Shaping a minibinder against a Ruminiclostridium phage protein

We start with a helical minibinder of 65 residues that has no well-defined place on its target, a phage protein from Ruminiclostridium.

The target: MVNSIIDAIASKLGEELGEGFTIYKEVQEQGLDIPCFFIFLRTSNQKKMIGRRYFREQQFTVEYHPGTDSRKAEINDMIDRLNEILEYVTADGDLYRGTKMNCEAADGILRFYVNYNYYVYRQDEAADTMGSAEISSGIKND

The starting binder: DKRRVEQAKEFFLYALADKDSDEYQEEKQHLIKLLKKYGLDPEKVLSDLEKQYEKEVDEDLKNNQ

Predicted complex (target, then binder):
Amino acid sequence: MVNSIIDAIASKLGEELGEGFTIYKEVQEQGLDIPCFFIFLRTSNQKKMIGRRYFREQQFTVEYHPGTDSRKAEINDMIDRLNEILEYVTADGDLYRGTKMNCEAADGILRFYVNYNYYVYRQDEAADTMGSAEISSGIKND
Amino acid sequence: DKRRVEQAKEFFLYALADKDSDEYQEEKQHLIKLLKKYGLDPEKVLSDLEKQYEKEVDEDLKNNQ
């Protein structure tokens, strides 16, 4: 799920901003192609709800490295755009709403934070200890 | 947007599992705001979703017995 949301953020940035930005999902050992984005999970929390339901609170960072000309102006413009662009993303056909958006700019870099939270339903597997995707329903009643 | 309303309904439906949670109140208020924006009746939509939740819980209990 986390990686699918990271990919959804990257896709949304590409759709809305076009081809002028390199998007990284891993640490780079070489020099960066700027302007660019890094996208990664910052924090993850899971809260048990009643029954078999869990709430996952997932905070992502969209780190923007502006170009060389007007860095402060580019950062300010990008803040406005990200607040709109990241309002919704689609991961594996499902729509996720961006919440708790906030950001900070330091050392010429923008770090934009957004939550894409979701609910999970955990179904208990039957006593039949199933481990393969080919196995039918795990409910077993003897 | 129809997709946004449907996403908000789905999340509210899951949040009904714990009405005492902050998440429930946040999902509820977001759904109400969105329904009002699109001219839909929040009381009716919320009532229908609560009935749907109760039905789904009953089905879950039957399947896990």

Every structure and effect here is computed, by predicting complexes and comparing their interfaces, and none is measured. Each candidate is built on the template, our best design so far, and its mutations carry forward only if it does better. Mutations are always in the binder.

1. Modeling suggests that with Q7H, in helix 1, the binder roughly retains its affinity. Neither version settles on the target, so we have no contacts to compare, and the template stays.

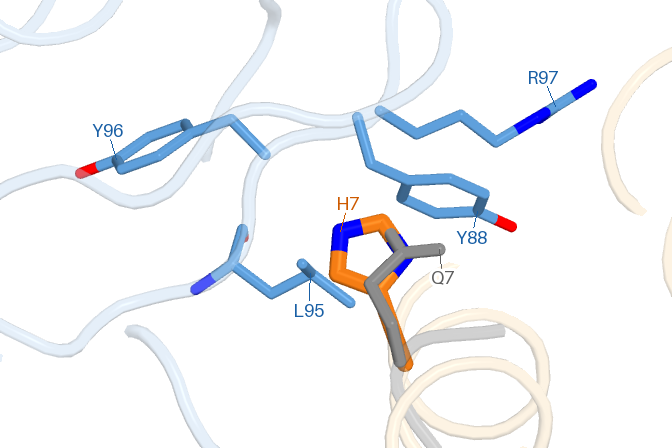
Q7H near target Y88, L95, Y96 and R97, with the old side chain in gray, the new one in orange and the target in blue. Only one of the repeated predictions is pictured each time, with dashes for its possible hydrogen bonds; the text counts only contacts that most of the models share.

2. F11N with Y14V suggests poorer predicted binding. Helix 1 gives up two aromatic rings, possibly useful packing surface, but without a reliable pose that is a guess.

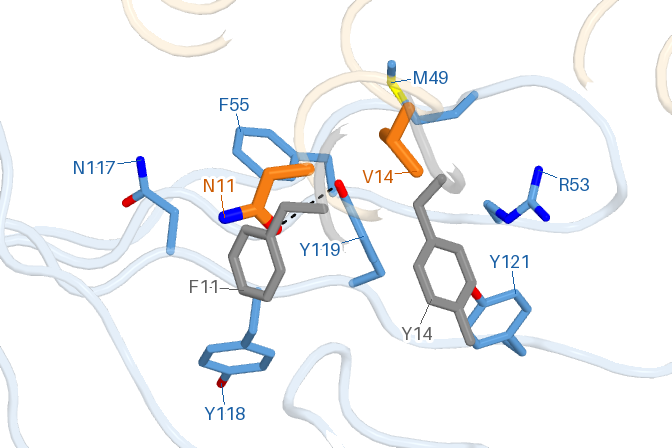
F11N and Y14V near target R53, N117, Y119 and Y121.

3. R4E, Q7R, A15I and E27A against the template: weaker, by prediction. Charges change on helices 1 and 2, but the binder remains unplaced, so contacts offer no explanation.

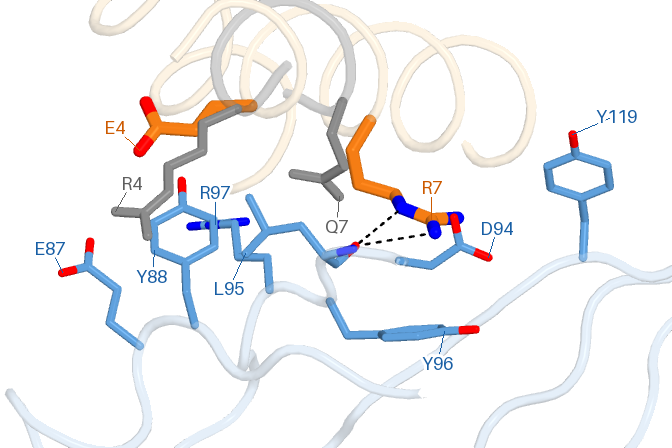
R4E and Q7R near target E87, Y88, L95 and R97.

4. Were the binder to take on E26D and D60Y, we would expect a large improvement in binding. A defined pose appears. In helix 2, the shorter acid D26 forms a salt bridge with target R97. In helix 3, Y60 packs against target I50 and G51, a nonpolar patch that plausibly suits a ring better than a carboxylate. We cannot divide the credit, and both mutations enter the template.

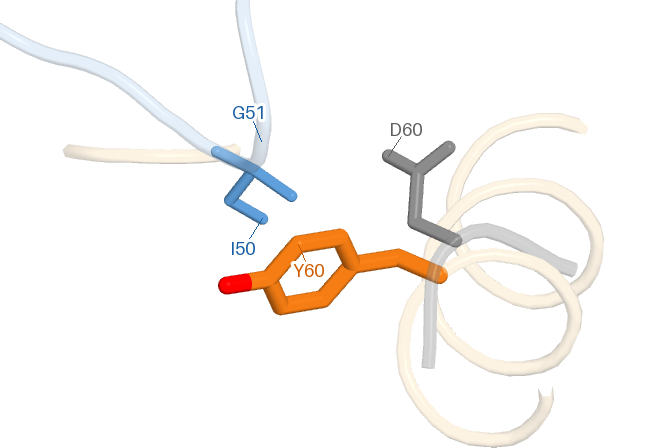
D60Y by target I50 and G51, with the two binders superposed.

5. With R4W, D18E, S21D and Y60S, the model has the binder losing much of its affinity, along with its pose. In the template, R4 pairs with target E87 and lies against Y88 and L95, while the loop's D18 pairs with target K47, which S21 only grazes. Tryptophan cannot form a salt bridge, and serine offers little to replace the Y60 ring. Either could matter.

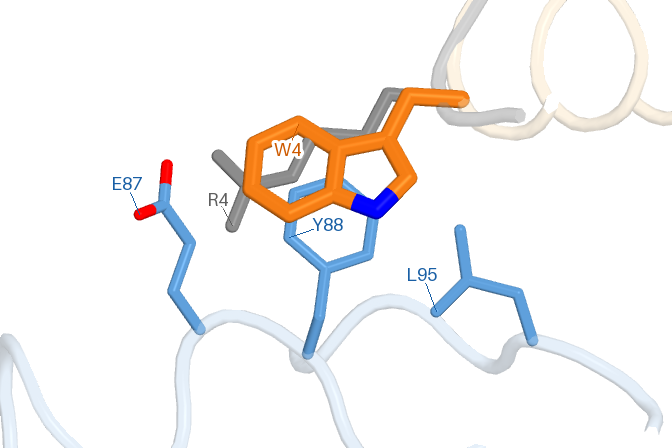
R4W by target E87, Y88 and L95, with the two binders superposed.

6. E10D, D26E, E54K and Y60D together point to far poorer predicted binding. Binder E10 and E54 have no lasting contacts. The other two mutations undo candidate 4, so giving up its arrangement at target R97, I50 and G51 is the likely reason the pose dissolves.

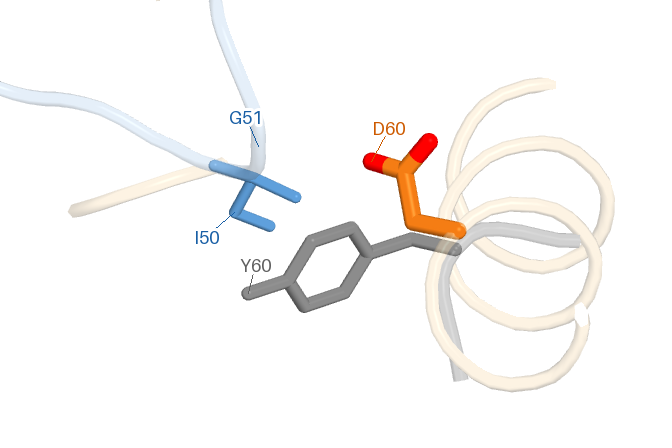
Y60D by target I50 and G51, with the two binders superposed.

7. R4Y, Y14W, A17E and D18E against the template: much weaker in the model, with no clear placement. Binder Y14 had rested on target R53 and Y119, and A17 on I50. Both grow, while the salt bridges of R4 and D18 are removed or altered. We cannot single out a cause.

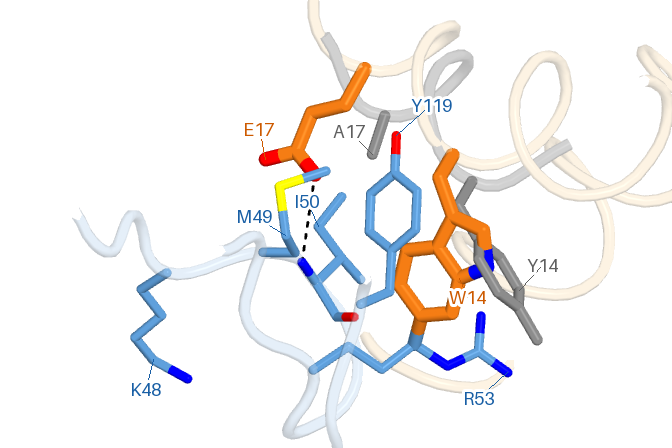
Y14W and A17E near target M49, I50, R53 and Y119.

8. If the binder took on R4I, F11E, H30D and Y60I, the predicted result would be a large loss of binding. F11 had packed against target N117, Y118 and Y119, and H30, in helix 2, had hydrogen-bonded to target Y88 and leaned on R97. Three rings and an arginine leave the interface at once, and the pose goes too.

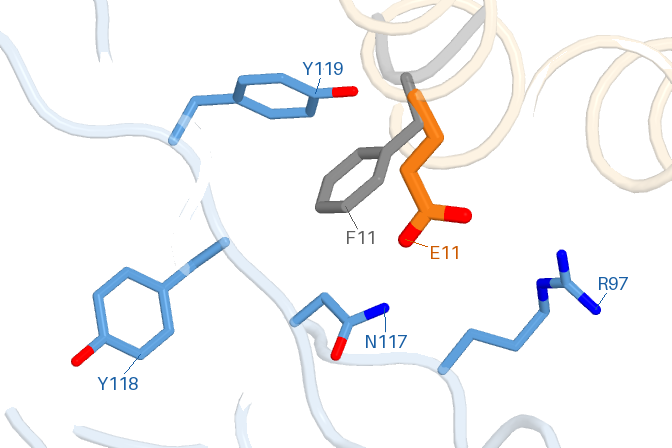
F11E by target N117, Y118 and Y119, with the two binders superposed.

9. Modeling suggests that R4Q with Y53E costs affinity, and the placement becomes uncertain. Glutamine lacks the charge that paired with target E87. In helix 3, an acid replaces a ring that lay on target I50, probably a poor trade beside a hydrocarbon side chain.

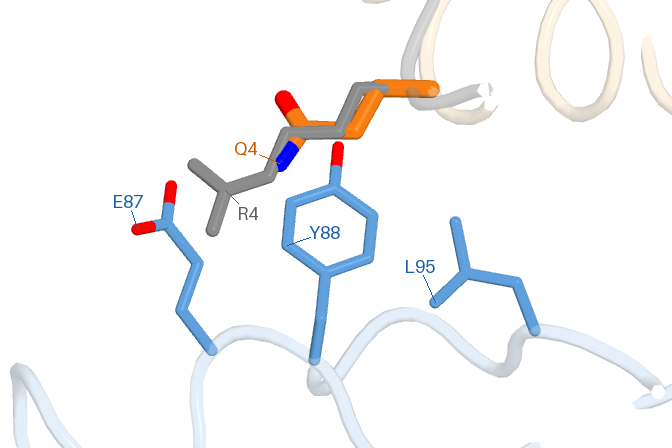
R4Q near target E87, Y88 and L95.

10. Q7W with E56Q indicates much poorer predicted binding, without a dependable pose. Binder Q7 had sat on target L95, where tryptophan may be too bulky. Neutralizing E56, in helix 3, also removes a salt bridge with target R53.

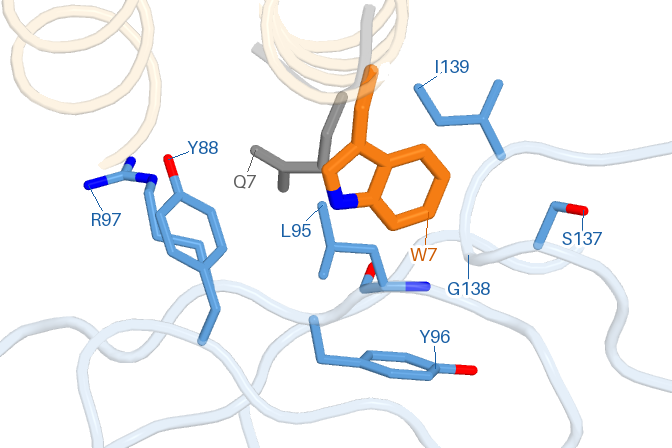
Q7W near target Y88, L95, Y96 and R97.

11. R3Q, Q7L, F11D and E56D against the template: computed to be far weaker, and unplaced. Binder R3 had hydrogen-bonded to the backbone of target G93. That contact is altered along with those to target L95 and R53, and an acid again replaces the ring beside target Y119.

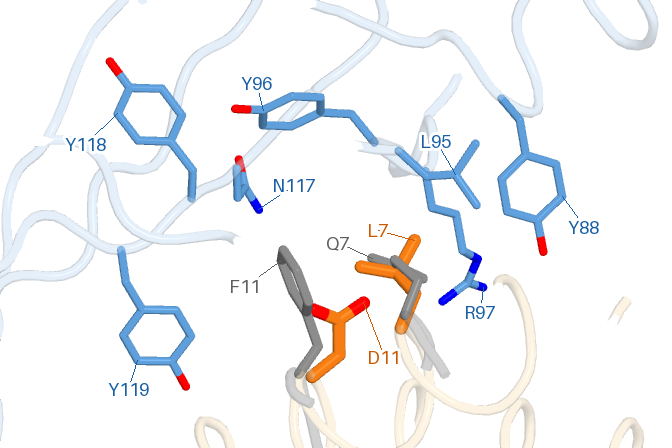
Q7L and F11D near target L95, N117, Y118 and Y119.

12. Were the binder to adopt F11L alone, we would expect binding to fall sharply. Leucine is still hydrophobic, yet the pose is lost. We can infer that the surface at target N117, Y118 and Y119 prefers a flat ring to a branched chain.

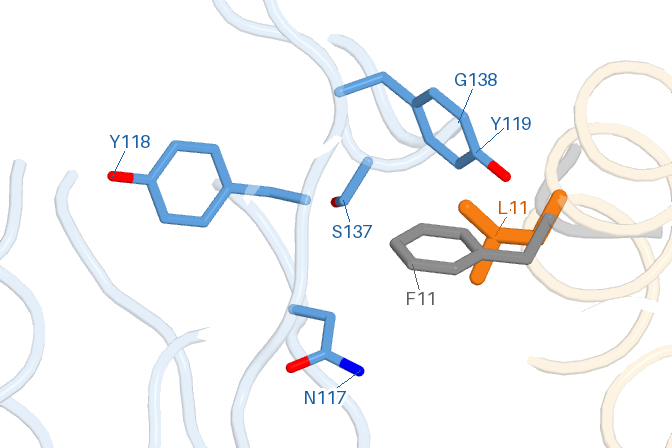
F11L near target N117, Y118 and Y119.

13. With Q7Y alone, the modeled binder loses a great deal of affinity. Glutamine's contact with target L95 gives way to no reliable pose at all. The ring may not fit among this template's other side chains, though the contacts cannot tell us.

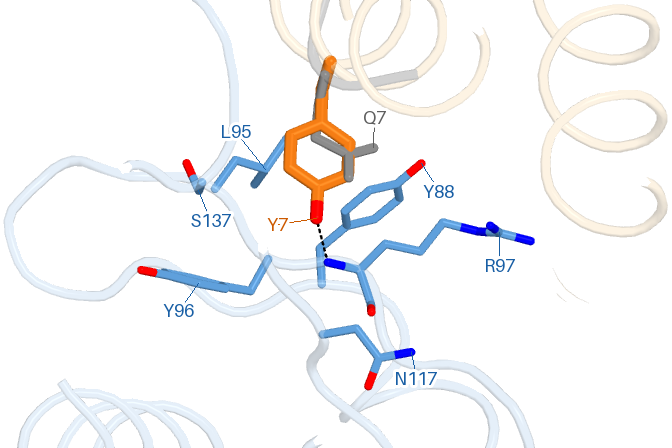
Q7Y near target Y88, L95, Y96 and R97.

14. R4M, F11Y, Y60F and N63Y suggest poorer predicted binding. The binder stays docked but shifts. M4 still covers target Y88 and L95 without the E87 salt bridge, and Y11 touches target Y119 and hydrogen-bonds to the N117 backbone. However, F60 makes no lasting contact, position 63 still makes none, and binder A17 and Y53 leave target I50. Releasing that patch may outweigh the new bond.

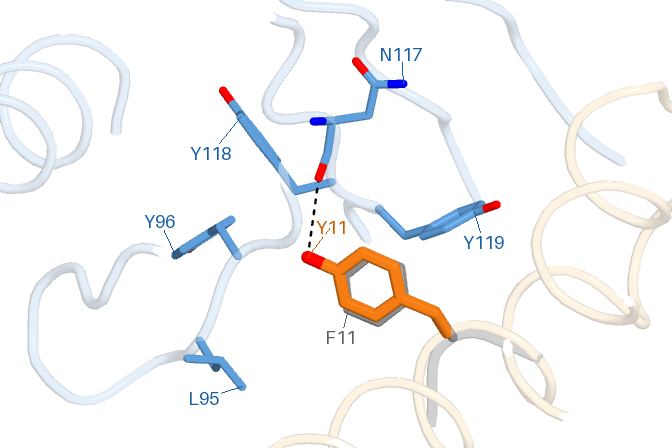
F11Y by target N117, Y118 and Y119, with the two binders superposed.

15. Q7Y, F11H, A17E and H30N against the template: predicted to be stronger. The pose shifts, and Y7 now lies along target L95, Y96 and R97, hydrogen-bonding to the R97 backbone. H11 keeps a ring on target Y119. E17 packs against target M49 and I50, hydrogen-bonds to the I50 backbone and forms a salt bridge with R53. N30 stays on target R97 but gives up the bond to Y88. Elsewhere, binder Y14 gains a hydrogen bond to target Y121, and binder Y53 leaves I50.

Notice that Q7Y was strongly disfavored alone, and A17E belonged to an unfavorable set. Context evidently matters, perhaps because the smaller residues at 11 and 30 let the helices reseat. All four mutations join the template.

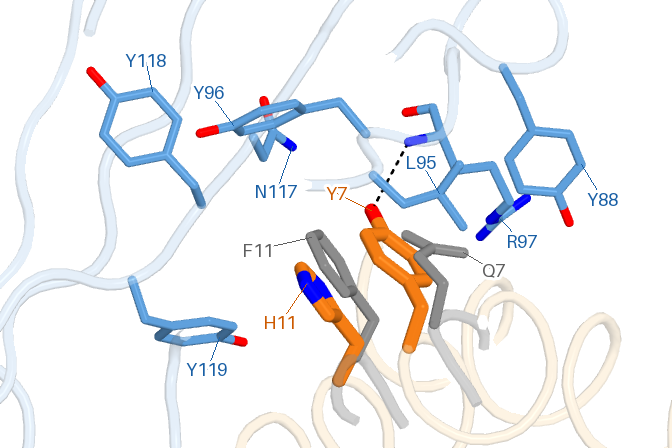
Q7Y and F11H near target L95, Y96, R97 and Y119.

16. Should the binder take on R4I, the expected result is a loss of binding. In this template, R4 packs on target Y88 and L95 with no salt bridge to E87. Isoleucine keeps only Y88, suggesting that arginine's reach matters here.

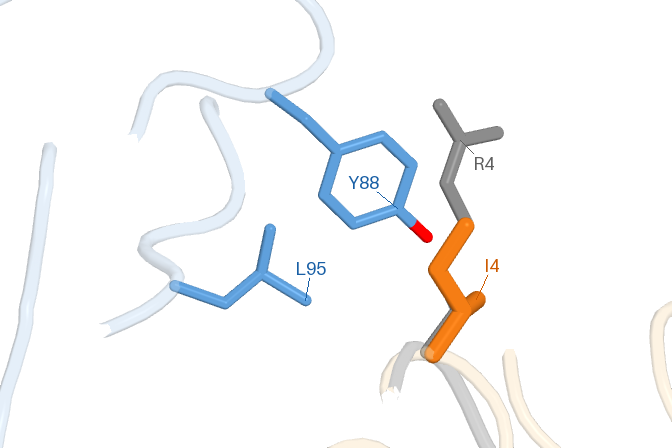
R4I near target Y88 and L95.

17. Modeling suggests that with E23I, in helix 2, the binder gains affinity. E23 had packed on target F55 and paired with K100, but sat close to the like charge of target E57. Isoleucine keeps the packing and presumably relieves the repulsion, while binder D22 takes over the salt bridge to K100. This becomes the template.

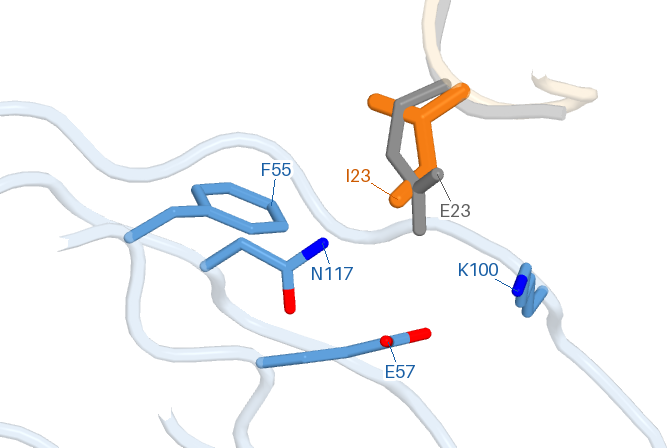
E23I near target F55, E57 and K100.

18. R3Y suggests essentially unchanged predicted binding. The hydrogen bond to the backbone of target G93 disappears, and tyrosine merely brushes target L95. That bond seems to contribute little, and the template keeps R3.

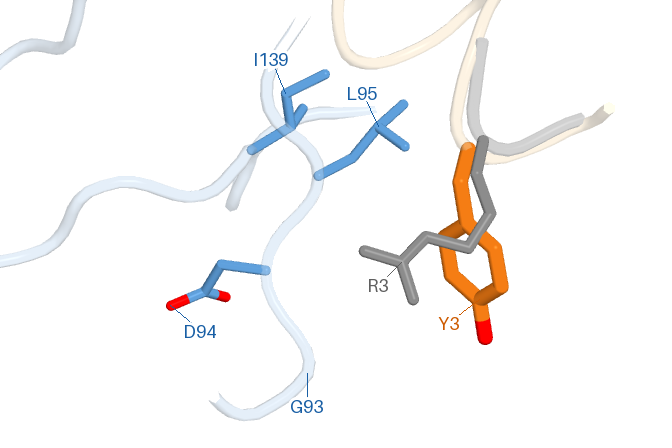
R3Y near target G93, D94 and L95.

Our best design is therefore candidate 17, carrying Q7Y, F11H, A17E, E23I, E26D, H30N and D60Y. It has a confidently modeled interface and is predicted to bind far better than the start.

Its sequence: DKRRVEYAKEHFLYALEDKDSDIYQDEKQNLIKLLKKYGLDPEKVLSDLEKQYEKEVDEYLKNNQ

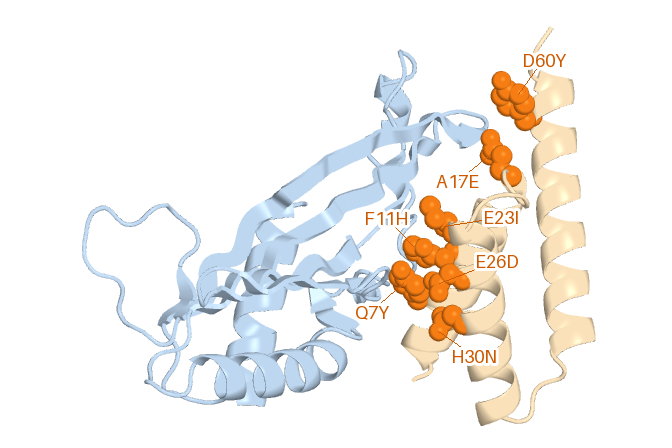
The final complex, with the target in pale blue, the binder in pale orange and side chains that differ from the start as orange spheres.

So what does this target want? The predictions favor covering its exposed strands with long or aromatic side chains. In helix 1, binder R4 reaches across target Y88 and L95, a ring at 11 meets Y119, and Y14 meets R53, Y119 and Y121. Binder Y7 covers target L95 to R97, but is favored only with its companion mutations. Binder I23 gives target F55 a nonpolar partner, while V57 and Y60 cover I50.

Around this packing, the predictions favor acids facing the target's basic residues: binder E17 and E56 at R53, D18 at K47, D22 at K100, and D26 and E27 at R97.

They disfavor losing the ring at binder position 11, shortening 4 to isoleucine, placing an acid near target E57, and adding tyrosine at 7 in isolation. Every set that replaces Y60 also fares worse in the model, although that position is never tested alone.